Student: The target is a DUF3006 domain-containing protein from Ruminococcus.

Target sequence: MTVIDRFENGYAVLVNESGTVIIPKSELPPDAAEGDAVLLRDGRYVTDRKAAEKKRKQVRERLKRLIKEDKQ

Starting nanobody: QVQLQESGGGLVQAGGSLRLSCAVSGSISRIRYLGWYRQAPGKQREFVASISRSGSTFYRDSVKGRFTISRDNAKNTVYLQMNSLKPEDTAVYYCNAIAPDPDNPGGPVFYWGQGTQVTVSS

A model of the two together, with the target as the first chain:
């Protein structure tokens, strides 16, 4: 999953498993925010906050189960 | 898959010029953005320039007016013309491509070349 890590001086920093890229903020929808998921649709960047929130929730729940199992 | 091969790096005096080339092969039709990044020793990789599929260009502020990104679609090659070079431009320059990930529909994937060294002596 690709997410907006942060904004810097008119640029957005995007991060995923294939690395980090920096793109002009103007290439993102005007409502883009840090933590949003980023997709390419019809050759344009779009954001999906709900997908990013869902993934973060899944990761937290998986980590809690692993920590609990390790203590047992 | 996309493959990127940089060339044109070297040693140049301050105030001089170089032209970097990046040969692009593989699944070229999916590429939406091509660009150049650079990394100096001990620093993080930073954005230099990009060109969209429609031909729109974007530049890091410190290189605007000195560097020009362009592409030749017939040769599947992207260029970085670097003029008025400064010692601060010394870095490994990486070609980059951004395309939809074929294994993760809608998500972007980033492709990187191996880099070419640019050294600007004072």
């Amino acid at each position: 999953m690709t997410v907006i890590d942060r904004f810097e001086n008119g640029y957005a920093v995007l991060v995923n498993e294939s690395g980090t890229v920096i793109i002009p903020k103007s290439e993102l929808p005007p409502d883009a925010a840090e933590g949003d998921a980023v997709l390419l649709r019809d050759g344009r960047y779009v954001t999906d906050r709900k997908a990013a929130e869902k993934k973060r929730k899944q990761v937290r729940e998986r980590l809690k189960r692993l920590i609990k199992e390790d203590k047992q | 898959q996309v493959q990127l091969q940089e060339s044109g790096g070297g040693l140049v005096q301050a105030g001089g010029s170089l032209r970097l080339s990046c040969a692009v092969s593989g699944s070229i039709s999916r590429i939406r953005y091509l660009g150049w990044y650079r990394q100096a020793p001990g620093k993080q990789r930073e954005f230099v320039a990009s060109i969209s599929r429609s031909g729109s260009t974007f530049y890091r502020d410190s290189v605007k007016g000195r560097f020009t990104i362009s592409r030749d679609n017939a040769k599947n090659t992207v260029y970085l013309q670097m003029n008025s070079l400064k010692p601060e431009d010394t870095a490994v320059y990486y070609c980059n491509a951004i395309a939809p990930d074929p294994d993760n529909p809608g998500g972007p994937v980033f492709y990187w070349g191996q880099g070419t060294q640019v050294t600007v002596s004072s």

Tutor: All structures and binding effects here are predictions from modelled interfaces, not measurements.

Student: Numbering each chain sequentially, what does F110Y do in the nanobody's CDR3?

Tutor: Predicted binding is sharply reduced. Phe110 lies against the target's Leu14, Asn16 and the stretch from Ser18 to Val21. With tyrosine, no reliable binding arrangement emerges, suggesting that this site has little room for an added hydroxyl.

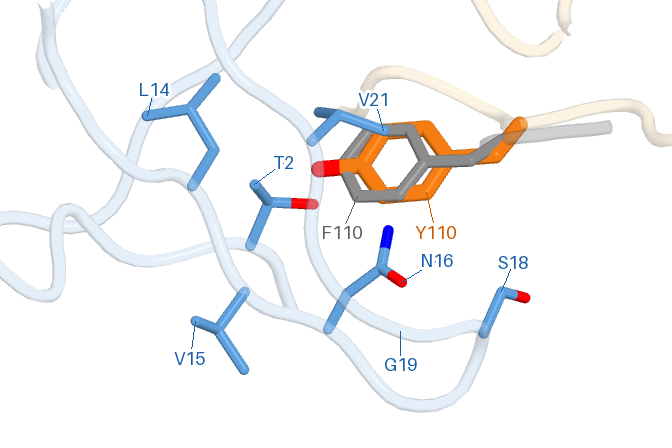
F110Y near the target's Leu14, Asn16 and Val21, with the old side chain gray, the new one orange and target residues blue. Dashes in these pictures mark polar contacts in a single prediction; the text counts only contacts that most of the models share.

Student: What about S52W in CDR2 with P108D in CDR3?

Tutor: Computed binding goes down a long way. Ser52 has no consistent partner, whereas tryptophan reaches the target's Glu27, Leu40, Gly43 and Tyr45. But Asp108 loses proline's packing on target Thr2 and Leu40, and the binder's Tyr33 leaves target Tyr45. Either mutation could be responsible.

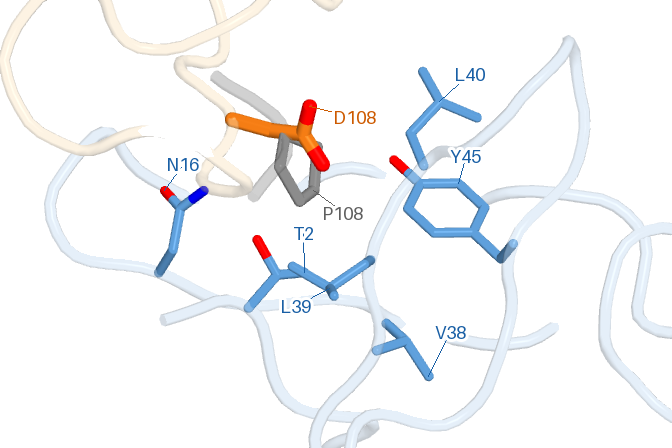
P108D beside the target's Thr2, Asn16 and Leu40.

Student: And V109P in CDR3?

Tutor: Predicted binding is greatly reduced. Val109 only grazes the target's Asn16 and Ser18, yet with proline the nanobody shifts, and its Gly106 loses a backbone hydrogen bond to target Leu40. Proline's constrained backbone may distort the loop.

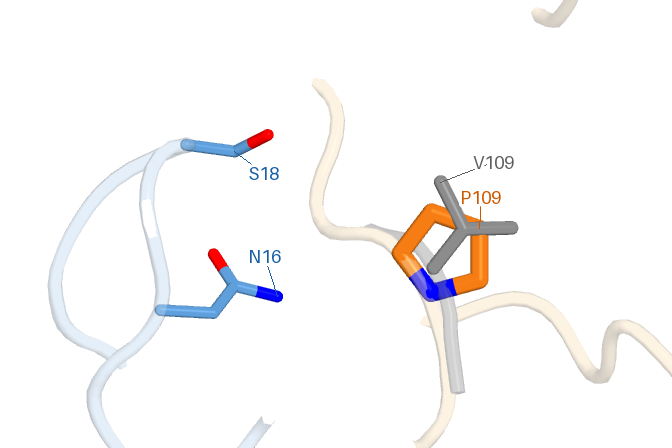
V109P near the target's Asn16 and Ser18.

Student: How does R32E in CDR1 fare with F58K in CDR2?

Tutor: Predicted binding is improved, making this the current lead. Glu32 rests on the target's Gly43, as arginine does. Phe58 lies against target Pro24 and Glu27; lysine keeps the Glu27 contact and hydrogen-bonds to Ser26. A positive side chain plausibly suits that polar, acidic helix, though the pair shares the credit.

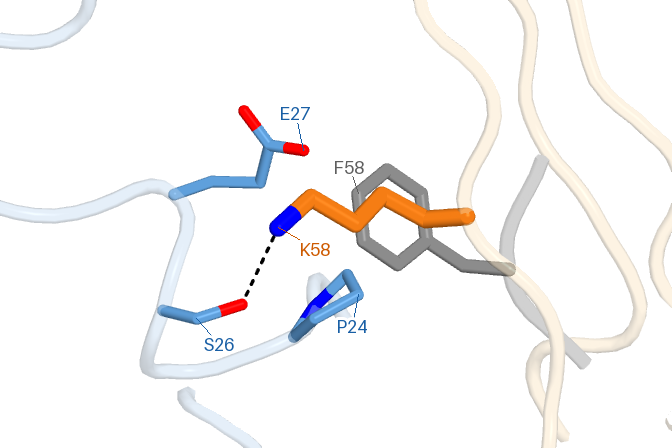
F58K beside the target's Pro24, Ser26 and Glu27.

Student: Starting from that lead, what do K58N and F110Q do?

Tutor: Computed binding drops steeply, and the model cannot place the nanobody with confidence. Asparagine lacks the reach and charge that Lys58 offers the target's Ser26 and Glu27. Glutamine replaces the ring resting on target Val21 with a polar amide. Both could be costly.

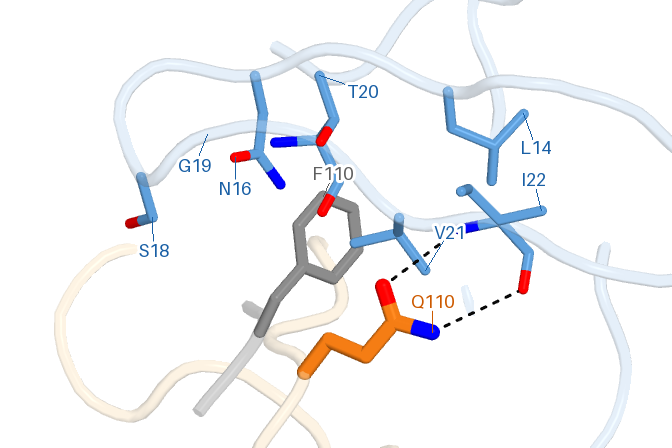
F110Q near the target's Leu14, Asn16 and Val21.

Student: Suppose E32L is combined with P100A in CDR3?

Tutor: Predicted binding is much reduced. Leu32 keeps the contact with the target's Gly43 and adds Leu40, while Ala100 only brushes Leu40, which proline packs against. Losing proline's rigidity or glutamate's charge may matter, but the contacts hardly explain so large a fall.

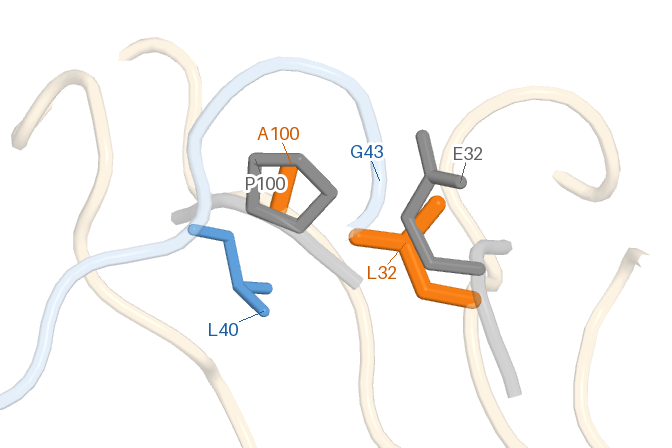
E32L and P100A with the target's Leu40 and Gly43.

Student: What happens with Y33S in CDR1 and V109I?

Tutor: Computed binding goes far down, with no dependable docking. Tyr33 hydrogen-bonds to the target's Glu27 and Gly43 backbone and leans on Tyr45, a span serine is probably too short to cover. Isoleucine enlarges a peripheral side chain, with an unknown share in the result.

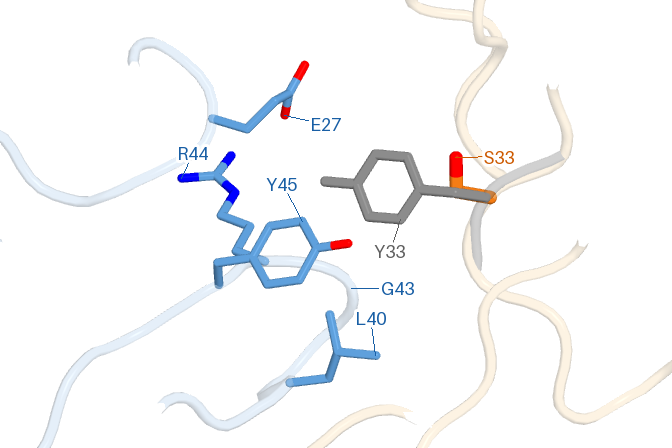
Y33S overlaid on the earlier design's pose, near the target's Glu27, Gly43 and Tyr45.

Student: How about E32K with P108D?

Tutor: Predicted binding is heavily reduced. Yet Lys32 adds a salt bridge to the target's Glu27, and Asp108 hydrogen-bonds to target Thr2, Asn16 and Tyr45. The binder's Lys58 does lose Glu27, perhaps through competition between the lysines, but the contacts leave the loss largely unexplained.

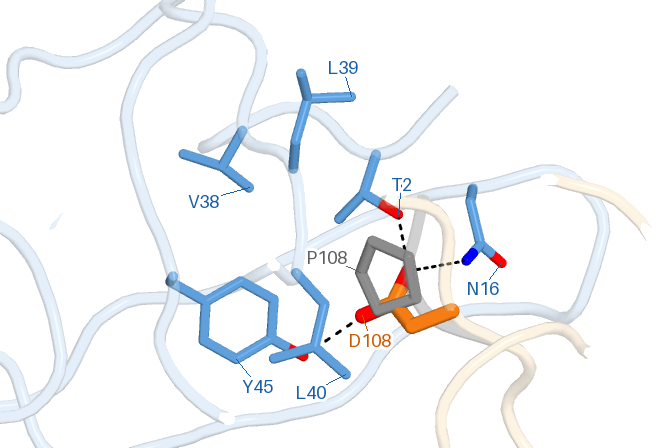
P108D among the target's Thr2, Asn16, Leu40 and Tyr45.

Student: And I98Y with P108N, both in CDR3?

Tutor: Computed binding falls sharply, leaving the complex's geometry uncertain. Ile98 sits against the target's Val21, where tyrosine may be too bulky. Asparagine also removes the proline ring that contacts target Thr2 and Leu40.

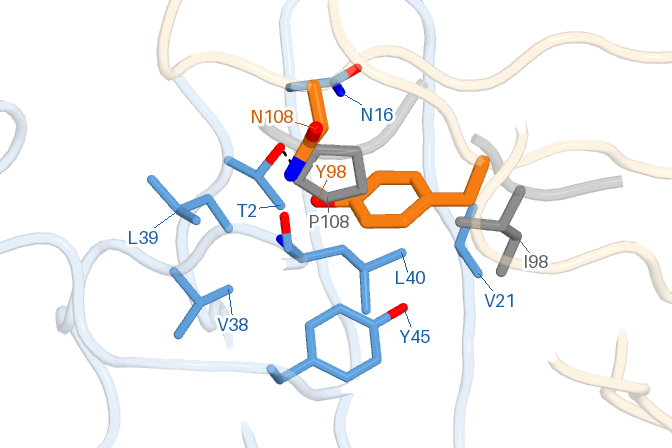
I98Y and P108N near the target's Thr2, Val21 and Leu40.

Student: What comes of S54D in CDR2 with I98L?

Tutor: Predicted binding is again greatly reduced, without a trustworthy placement. Ser54 has no stable partner, but aspartate brings negative charge toward an acidic target. Leucine branches differently from isoleucine and might fit target Val21 less well. Neither explanation is established.

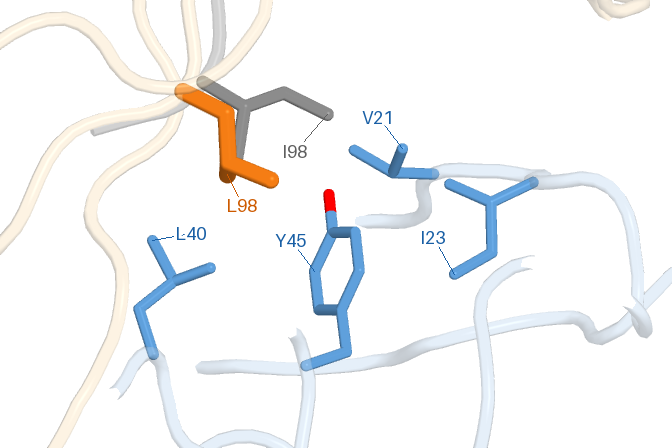
I98L near the target's Val21, Ile23 and Leu40.

Student: What is the effect of Y33K with F110L?

Tutor: Computed binding goes down markedly, and no convincing complex forms. Lysine could in principle pair with the target's Glu27, but it gives up Tyr33's ring against target Tyr45. Leucine stays hydrophobic yet lacks Phe110's flat face, which may be needed over target Gly19 to Val21.

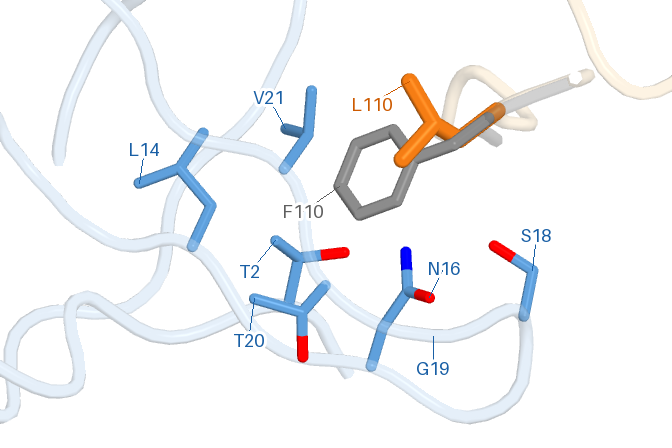
F110L overlaid on the earlier design's pose, near the target's Leu14, Gly19 and Val21.

Student: And Y33R with S52L?

Tutor: Computed binding goes up, and this variant becomes the current lead. Arg33 forms a salt bridge with the target's Glu27, replacing tyrosine's hydrogen bond, and lies against Ile23. Unlike serine, Leu52 covers target Gly43 and Tyr45, so it may take over tyrosine's packing role.

The binder's Glu32 also gains hydrogen bonds to the backbone of target Asp42 and Gly43, despite Asp42's like charge, while Lys58 loses its bond to target Ser26. Neither mutation can be credited separately.

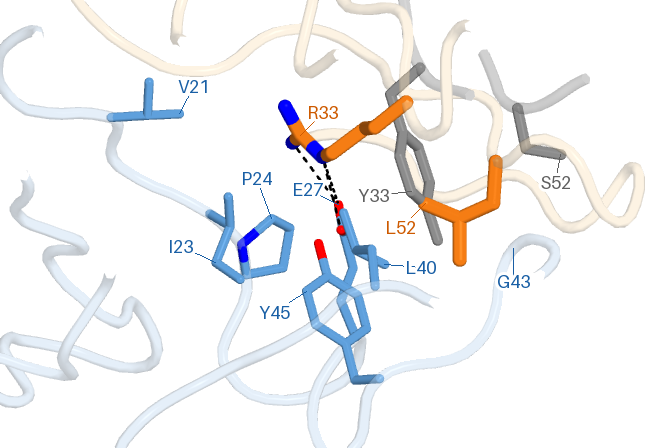
Y33R and S52L with the target's Ile23, Glu27, Gly43 and Tyr45.

Student: What does P108D alone do on this lead?

Tutor: Predicted binding is improved, so Asp108 joins the current lead. Here Pro108 offers only a backbone hydrogen bond to the target's Asn16. Aspartate keeps it, bonds to the target's Leu40 backbone and forms a salt bridge with Arg41. The binder's Pro100 and Pro105 also engage that arginine.

Both earlier Asp108 variants carry other mutations and lack this bridge, so the benefit probably depends on the surrounding residues.

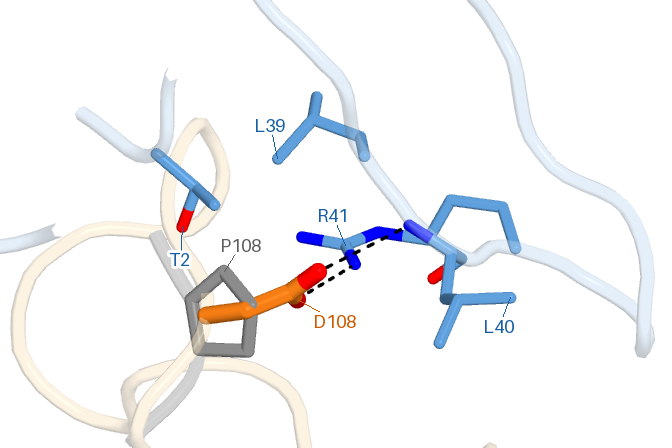
P108D beside the target's Leu40 and Arg41.

Student: How do R53E and K58E in CDR2 compare?

Tutor: Predicted binding is reduced. Position 53 stays marginal, skimming the target's Gly43 but no longer Asp42. Glu58 gains a hydrogen bond to target Ser26 and stays against Glu27, while the binder's Glu32 loses target Arg41 and Asp42. Reversing both positive charges near acidic residues plausibly outweighs the new bond.

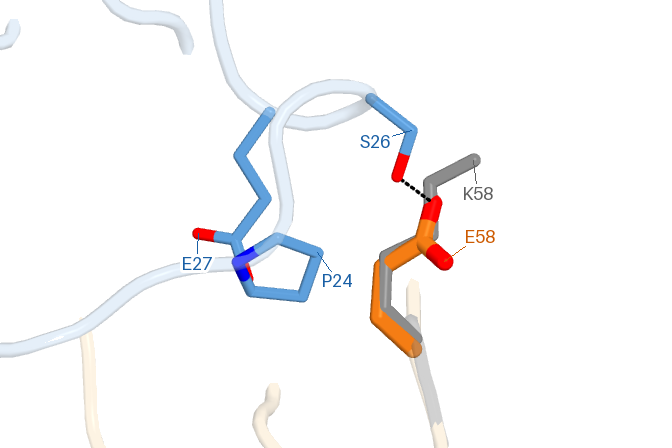
K58E beside the target's Pro24, Ser26 and Glu27.

Student: What about E32Y with G106E in CDR3?

Tutor: Computed binding goes down drastically, and the nanobody's position becomes unclear. Tyrosine may not reproduce Glu32's hydrogen bonds to the target's Asp42 and Gly43 backbone. Gly106 makes only glancing contact with target Leu39 and Arg41, but its flexibility could help the loop turn.

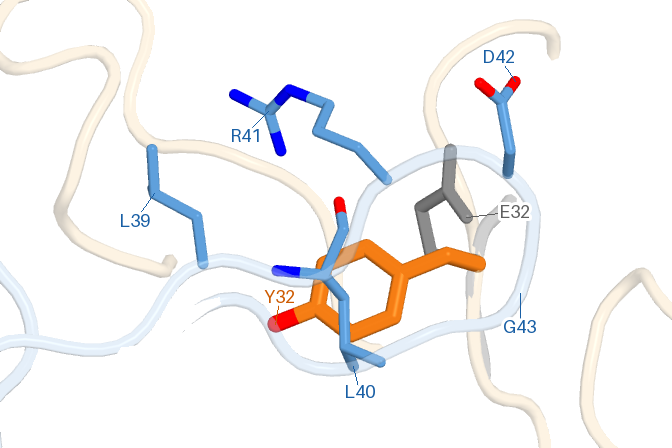
E32Y overlaid on the earlier design's pose, near the target's Arg41, Asp42 and Gly43.

Student: And restoring tyrosine with R33Y, alongside G107R in CDR3?

Tutor: Predicted binding is severely reduced, with no reliable arrangement. Tyrosine cannot make Arg33's salt bridge to the target's Glu27. Gly107 hydrogen-bonds through its backbone to target Arg41, where another arginine might bring crowding and repulsion. Earlier leads accommodate Tyr33, so it need not be the culprit.

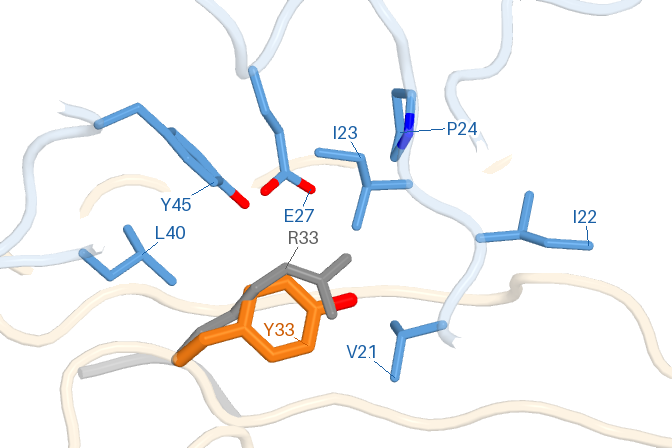
R33Y overlaid on the earlier design's pose, near the target's Ile23, Glu27 and Tyr45.

Student: What does S54T do?

Tutor: Predicted binding is essentially unchanged, and the current lead keeps serine. Both side chains rest on the target's Gly43, so the extra methyl seems to add little.

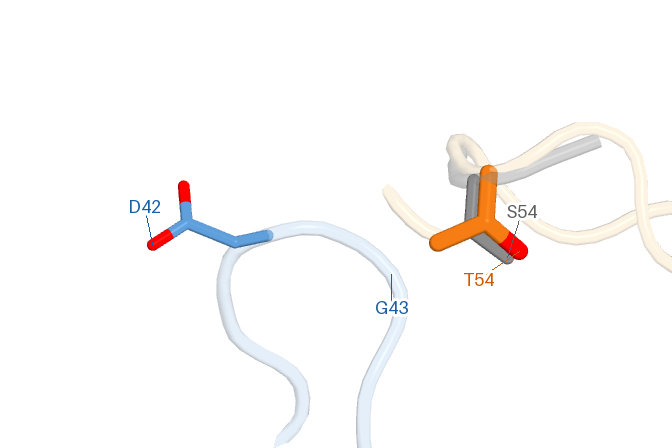
S54T near the target's Asp42 and Gly43.

Student: And D108S?

Tutor: Computed binding goes down. Serine keeps the backbone bond to the target's Asn16 but loses the Leu40 hydrogen bond and the Arg41 salt bridge. The binder's Pro100, Pro105 and Gly107 also let go of Arg41, suggesting that aspartate holds it against the loop.

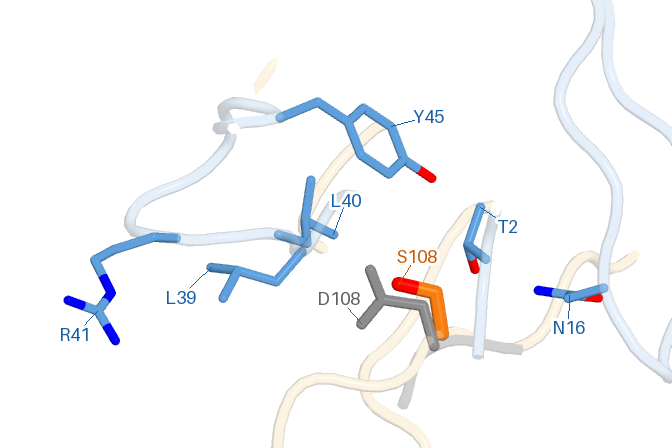
D108S near the target's Asn16, Leu40 and Arg41.

Student: Which design comes out best overall?

Tutor: The one carrying R32E, Y33R, S52L, F58K and P108D. Its predicted binding is greatly improved over the start, and its interface is modelled with confidence.

Final sequence: QVQLQESGGGLVQAGGSLRLSCAVSGSISRIERLGWYRQAPGKQREFVASILRSGSTKYRDSVKGRFTISRDNAKNTVYLQMNSLKPEDTAVYYCNAIAPDPDNPGGDVFYWGQGTQVTVSS

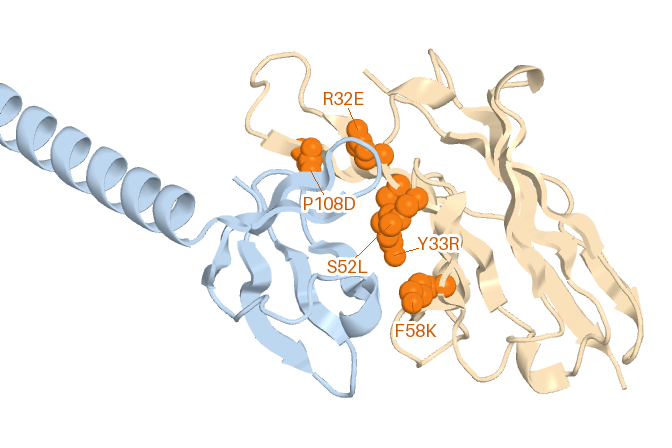
The final complex, with the target pale blue, the binder pale orange and side chains that differ from the start as orange spheres.

Student: So what does this target want from a binder?

Tutor: The predictions favor complementary charges around a hydrophobic center. The binder's Arg33 and Lys58 face target Glu27, while its Asp108 pairs with target Arg41. Glu32 supplies hydrogen bonds to the target's Asp42 and Gly43 backbone, and the nonpolar Leu52 covers target Gly43 and Tyr45. Only Asp108's benefit is isolated, and only in this setting.

They also favor keeping Phe110's unsubstituted ring against the target's Leu14 to Val21 region, and the aliphatic Ile98 on target Leu40. The framework's Tyr37, Phe47 and Trp112 complete the surface against target Tyr11, Val21, Ile22 and Pro24.

The clearest things to avoid are tyrosine at binder position 110, proline at 109 and, once the Arg41 bridge forms, serine at 108. Paired mutations more tentatively argue against acidic side chains at 53, 54 and 58, and against replacing Pro100 or the glycines at 106 and 107.